Designing a nanobody against a Rhodobacterales glycosyl transferase family 28 protein

The surface our nanobody covers is made mostly of loops, with hydrophobic side chains set among polar and charged ones. It belongs to a glycosyl transferase family 28 C-terminal domain-containing protein from Rhodobacterales. Every structure and every verdict on binding here comes from computation, not experiment.

Target: MIFATVGTQLPFDRLTRALAGLAPELGEKIVAQVGAFGADQDGLDCRRQLTPAEFEELFTAARVVVAHAGIGTMLSARRWGKPLVVVPRRYALGEHRNDHQVATARQIAEIPGLYVAWKTDELGPLLRHHNLIPASETETPSRAVLVARLRAFVEE

Starting nanobody: EVQVVESGGGLVQPGGSLRLSCAASGFTLSFSKVAMGWYRQAPGNQHERVAIITNGGFTIYPDSVKGRFTISRDNAKNTGYLQMNSLKSEDTAVYYCATAEVFGFYLISQYWGQGTQVTVSS

Numbering runs sequentially along each chain, with no antibody scheme. Residues are the binder's unless marked as the target's. Each step edits the template, the best design so far.

Q: Ile52 in CDR2 rests against target Pro11 and Phe37, while Ala98 in CDR3 grazes that phenylalanine. What does Ile52Trp/Ala98Val do?

A: Predicted binding is far weaker, and no reliable pose emerges. Both side chains grow, so crowding around target Phe37 is plausible.

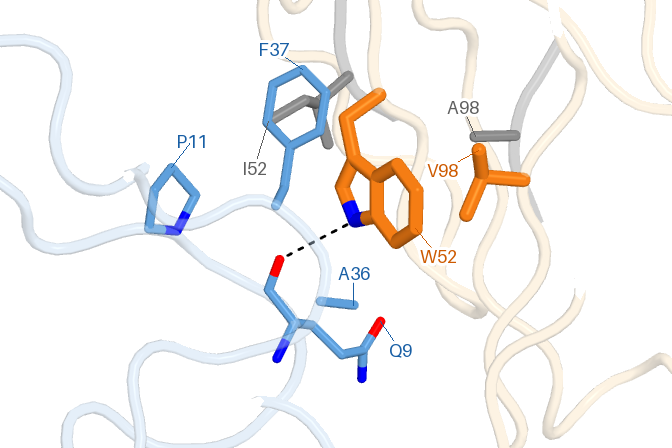
Ile52Trp/Ala98Val near target Pro11 and Phe37, with old side chains gray, new ones orange and target residues blue. Here and below, any dashes link polar atoms that lie close in one sampled model; the text goes by what most predictions agree on, which may be fewer bonds.

Q: In CDR2, Asn55 hydrogen-bonds to target Gln9, and Gly56 has no steady partner. How does Asn55Thr/Gly56Asp fare?

A: It ranks higher and becomes the template. Thr55 keeps the hydrogen bonds and adds packing against target Gln9, while Asp56 forms a salt bridge with target Arg97. These gains probably outweigh Phe105 losing contact with target Phe55.

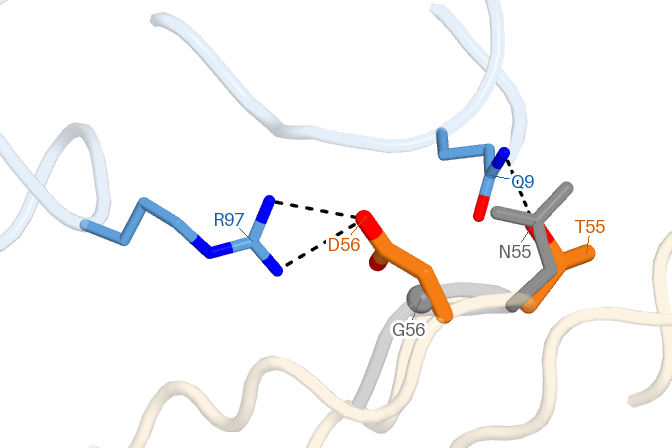
Asn55Thr/Gly56Asp with target Gln9 and Arg97.

Q: Ile52 touches target Pro11 and Phe37. In CDR3, Phe105 meets target Gly72, and Tyr106 covers target Thr51, Pro52 and Phe55. What about Ile52Lys/Phe105Asn/Tyr106Val?

A: It is expected to reduce affinity sharply, and the binder cannot be placed with confidence. Putting a charge against hydrophobic residues, removing aromatic rings, or both could be responsible.

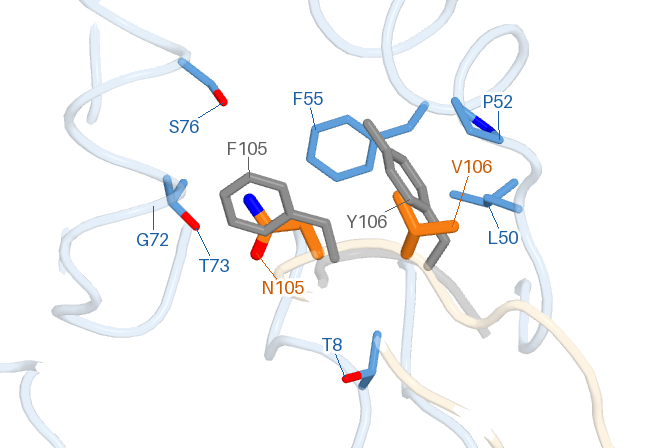
Phe105Asn/Tyr106Val near target Pro52, Phe55 and Gly72.

Q: Further along CDR3, Leu107 lies against target Ala36, Arg48 and Gln49, while Gln110 touches that alanine and hydrogen-bonds to its backbone. What follows from Leu107Val/Gln110Ile?

A: The modelled interface improves, and both edits stay. Val107 contacts target Thr8, Ala36 and Gln49, Ile110 covers target Ala36, Arg48 and Gln49, and framework Tyr39 gains a hydrogen bond to the backbone of target Phe37. The new pair may fit this surface more snugly.

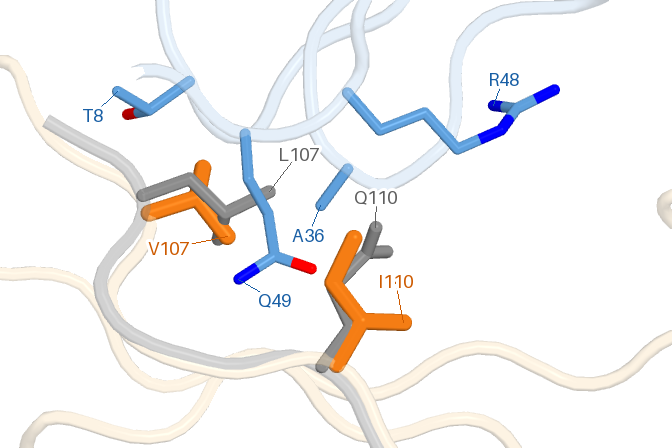
Leu107Val/Gln110Ile with target Thr8, Ala36, Arg48 and Gln49.

Q: Thr55 holds target Gln9, and Val107 touches target Thr8, Ala36 and Gln49. What if Thr55Asn/Val107Leu restores the originals?

A: The reversal is expected to hurt. Asn55 keeps the same contacts, but Leu107 trades target Thr8 for Arg48, and the Tyr39 hydrogen bond disappears. That makes position 107 the likelier cause.

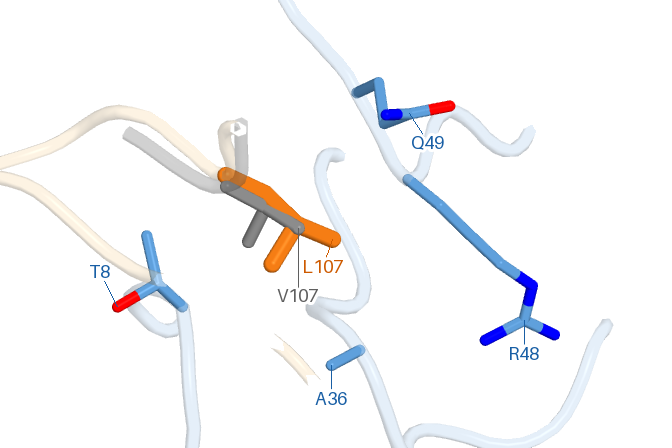
Val107Leu among target Thr8, Ala36, Arg48 and Gln49.

Q: Met36 in CDR1 brushes target Phe37, Ile60 in CDR2 leans on target Leu10, and Val107 meets target Thr8, Ala36 and Gln49. Where does Met36Ile/Ile60Thr/Val107Leu rank?

A: It ranks lower. Ile36 remains marginal, Thr60 exchanges its packing for a hydrogen bond to the backbone of target Gly94, and Leu107 loses target Thr8. Leucine is again a suspect.

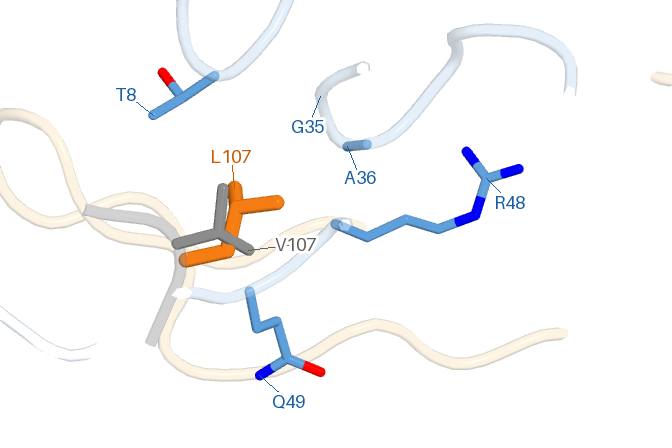
Val107Leu beside target Thr8, Ala36 and Gln49.

Q: Phe58 in CDR2 spans target Leu10, His96 and Arg97, Ile60 shares that leucine, and Ser109 in CDR3 skims target Gln49. What comes of Phe58Tyr/Ile60Leu/Ser109Arg?

A: Predicted binding is about the same, so the template stands. Tyr58 adds hydrogen bonds to the backbone of target His96 and Arg97, while Leu60 and Arg109 touch what their predecessors do. Losses elsewhere may offset this: the hydrogen bonds from Tyr39 and Ile108, and Ala100's contact with target Phe37.

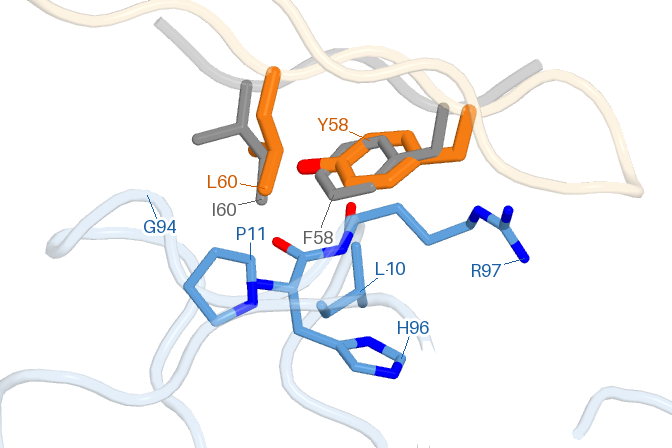
Phe58Tyr/Ile60Leu with target Leu10, His96 and Arg97.

Q: In CDR3, Val102 contacts target Thr8 and Gln9, Phe105 meets target Gly72, and Tyr106 rests on target Thr51 and Pro52. What does Val102Ile/Phe105Gly/Tyr106Phe bring?

A: It is expected to enhance affinity and becomes the template. Phe106 also reaches target Phe55, although Ile102 keeps only target Gln9, Gly105 merely grazes target Thr8, and Ile108 loses its backbone hydrogen bond to target Gln49. Glycine may let the neighboring ring settle better, but no edit is isolated.

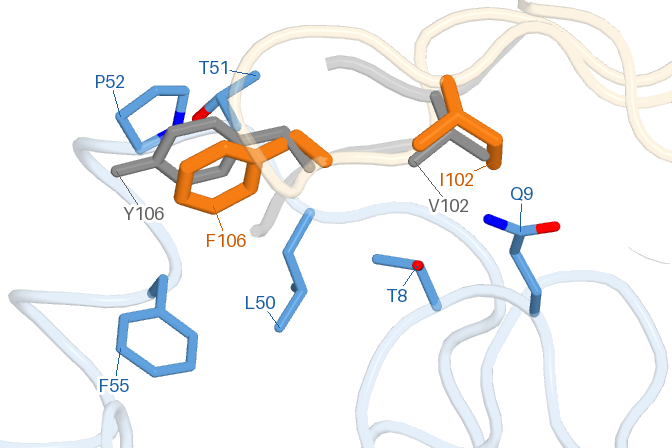
Val102Ile/Tyr106Phe with target Gln9, Thr51, Pro52 and Phe55.

Q: Met36 still skirts target Phe37, and Ile60 sits on target Leu10. How does Met36Ile/Ile60Thr do?

A: The ranking hardly moves, and neither edit is kept. Ile36 stays peripheral, and Thr60 again swaps packing for a hydrogen bond to the backbone of target Gly94, apparently an even trade. This implicates Val107Leu in the earlier triple edit, although the template has since changed.

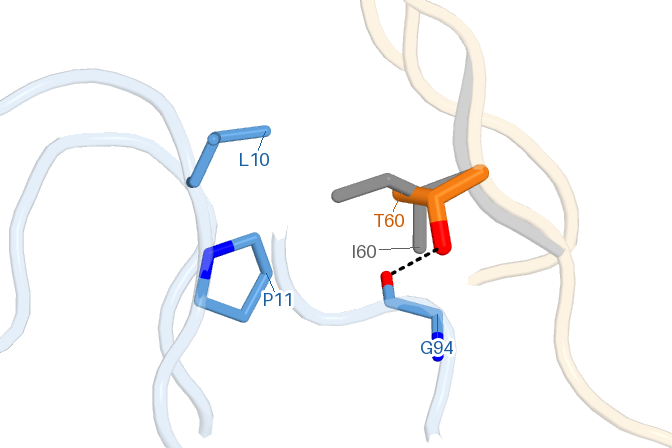
Ile60Thr near target Leu10, Pro11 and Gly94.

Q: Thr28 in CDR1 makes no lasting contact, and Ser109 just reaches target Gln49. What is the effect of Thr28Pro/Ser109Gly?

A: The modelled interface holds steady, as does the template. Neither replacement gains a partner, which probably explains the indifference.

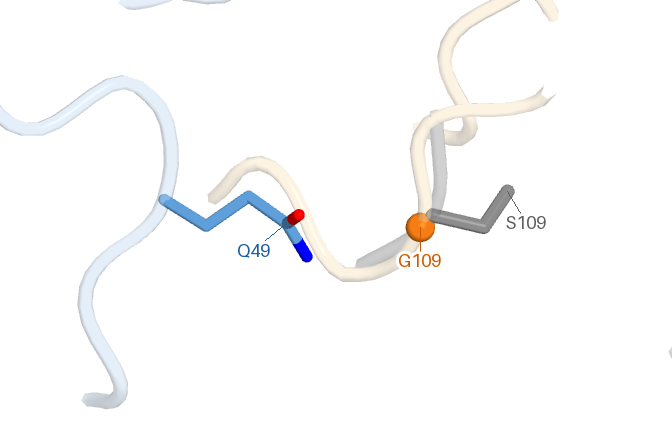
Ser109Gly beside target Gln49.

Q: Ala100 in CDR3 abuts target Phe37, Val107 contacts target Thr8, Ala36 and Gln49, and Ser109 brushes that glutamine. What happens with Ala100Tyr/Val107Ser/Ser109Thr?

A: The design ranks far lower and finds no dependable pose. Tyrosine may crowd target Phe37, and serine may give up valine's hydrophobic packing.

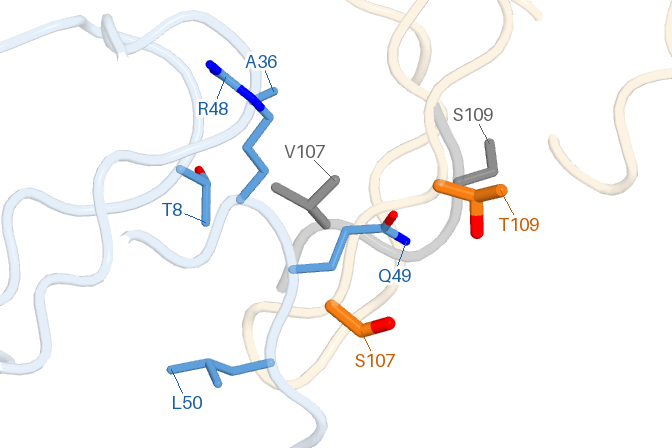
Val107Ser/Ser109Thr laid onto the template's pose, near target Thr8, Ala36 and Gln49.

Q: Phe58 covers target Leu10, His96 and Arg97, and Ile102 touches target Gln9. How about Phe58Tyr/Ile102Met?

A: Predicted binding is weaker. Yet Tyr58 adds hydrogen bonds to the backbone of target His96 and Arg97, Met102 also reaches target Thr8, and Ile108 regains its bond to target Gln49. The contacts do not explain this result.

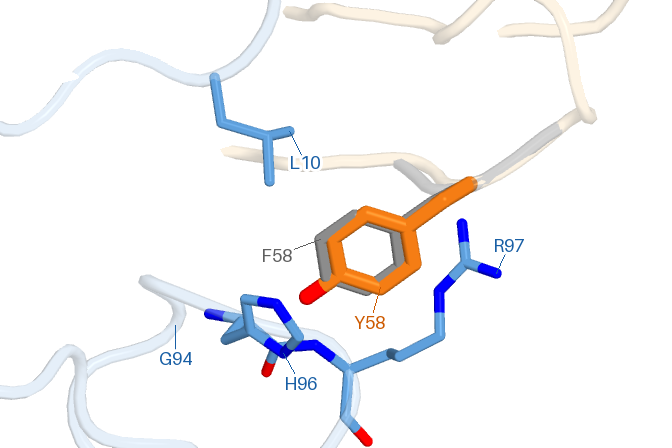
Phe58Tyr among target Leu10, Gly94, His96 and Arg97.

Q: Met36 lightly touches target Phe37, as Ser109 does target Gln49. Where does Met36Ile/Ser109Gly land?

A: It ranks about level with the template and is not kept. Both contacts stay faint, and Ala100 loses its packing against target Phe37 at no evident cost.

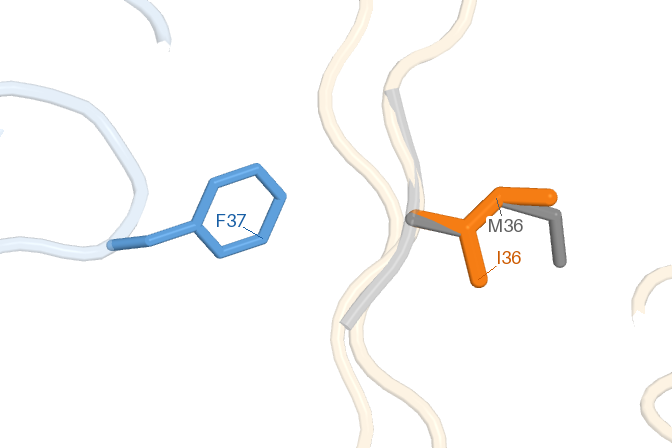
Met36Ile beside target Phe37.

Q: Gly37 in CDR1 scarcely meets target Phe37, while Phe58 lies across target Leu10, His96 and Arg97. What should we expect of Gly37Met/Phe58Asn?

A: The modelled interface deteriorates. Met37 and Ala98 now press on target Phe37, but Tyr39 loses hold of it. Asn58 touches and hydrogen-bonds to target Arg97 alone, and Asp56's salt bridge breaks. The new contacts seem to displace more useful ones.

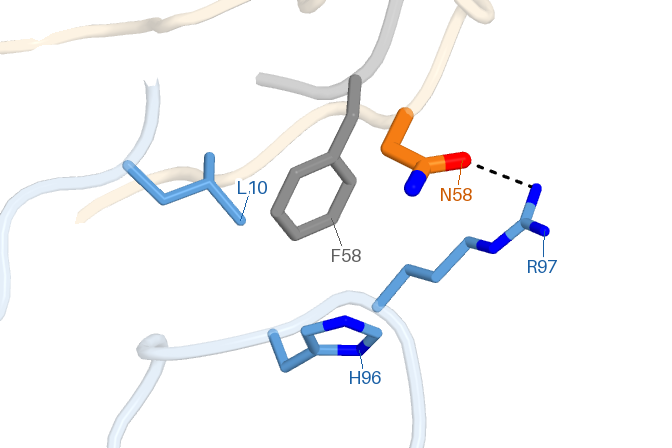
Phe58Asn with target Leu10, His96 and Arg97.

Q: Asp56 makes a salt bridge with target Arg97, and Phe106 rests on target Thr51, Pro52 and Phe55. How does Asp56Asn/Phe106Leu compare?

A: It is expected to reduce affinity. The uncharged Asn56 hardly reaches target Arg97, and Leu106 keeps target Pro52 and Phe55 but gives up target Thr51. Ile108 recovers its backbone bond to target Gln49, while Ala100 parts from target Phe37. The lost charge pair, the lost ring or both are the likely cost.

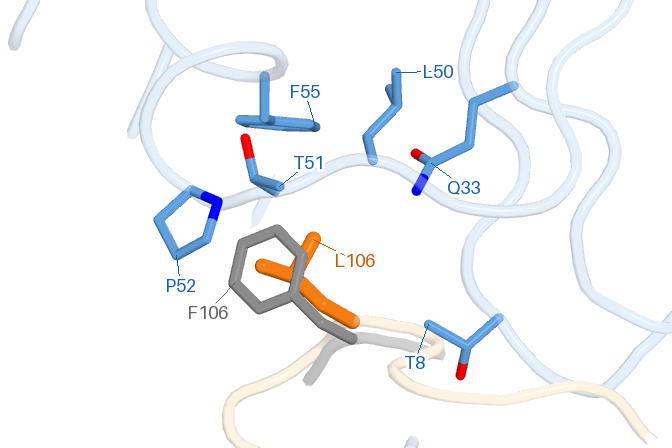
Phe106Leu with target Thr51, Pro52 and Phe55.

Q: Ala35 in CDR1 sits against target Gln9 and Phe37, and Ile52 against target Pro11 and Phe37. What does Ala35Trp/Ile52Val do?

A: It is expected to hurt greatly. Trp35 adds target Leu10, Ile60 picks up target Pro11 as Val52 loses it, and Gly105 gains a backbone hydrogen bond to target Thr8. However, Thr54 leaves target Gln9 and Leu10, and Thr55 loses its backbone bond to that glutamine. The bulky tryptophan may push this part of CDR2 away.

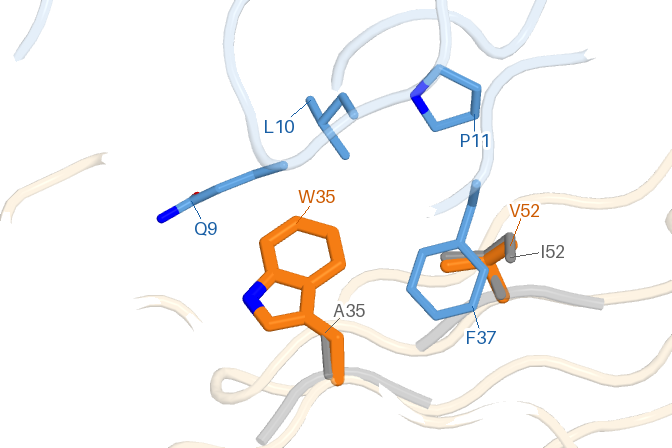
Ala35Trp/Ile52Val with target Gln9, Leu10, Pro11 and Phe37.

The best design carries Asn55Thr/Gly56Asp/Val102Ile/Phe105Gly/Tyr106Phe/Leu107Val/Gln110Ile. It ranks far higher than the start, and its interface is modelled with confidence.

Final nanobody: EVQVVESGGGLVQPGGSLRLSCAASGFTLSFSKVAMGWYRQAPGNQHERVAIITTDGFTIYPDSVKGRFTISRDNAKNTGYLQMNSLKSEDTAVYYCATAEIFGGFVISIYWGQGTQVTVSS

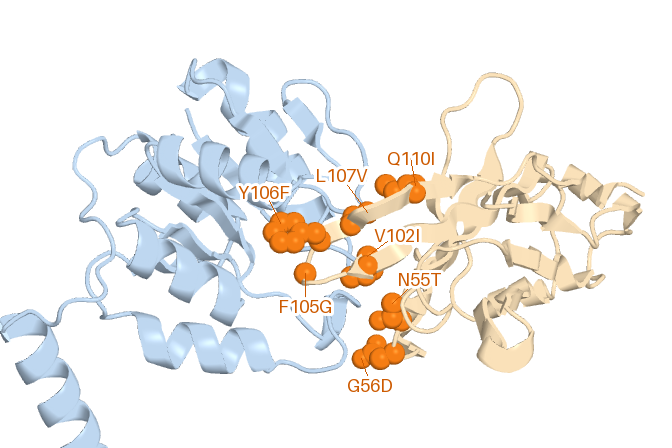
The whole final complex, with the target pale blue, the binder pale orange and the side chains that differ from the start as orange spheres.

The predictions favor a binder that makes room for target Phe37, lining the space with Tyr39 and Ile52 and keeping positions 35, 37, 98 and 100 small. Framework Arg49 bonds to that phenylalanine's backbone and pairs with target Asp13, though neither framework residue is tested. In CDR2 they favor Thr54 and Thr55 against target Gln9, an acidic residue at 56 facing target Arg97, and an aromatic ring at 58 across target Leu10, His96 and Arg97.

In CDR3 they favor Ile102, Gly105 and Phe106 as a set, with the ring on target Thr51, Pro52 and Phe55, and the branched hydrophobic pair Val107 and Ile110 over target Ala36 and Gln49. Positions 28, 36, 60 and 109 appear tolerant. The predictions argue against extra bulk around target Phe37, replacing Ile52, leucine or serine at 107, and giving up the charge at 56 or the rings at 58 and 106. Since every step combines edits, each of these preferences remains an inference.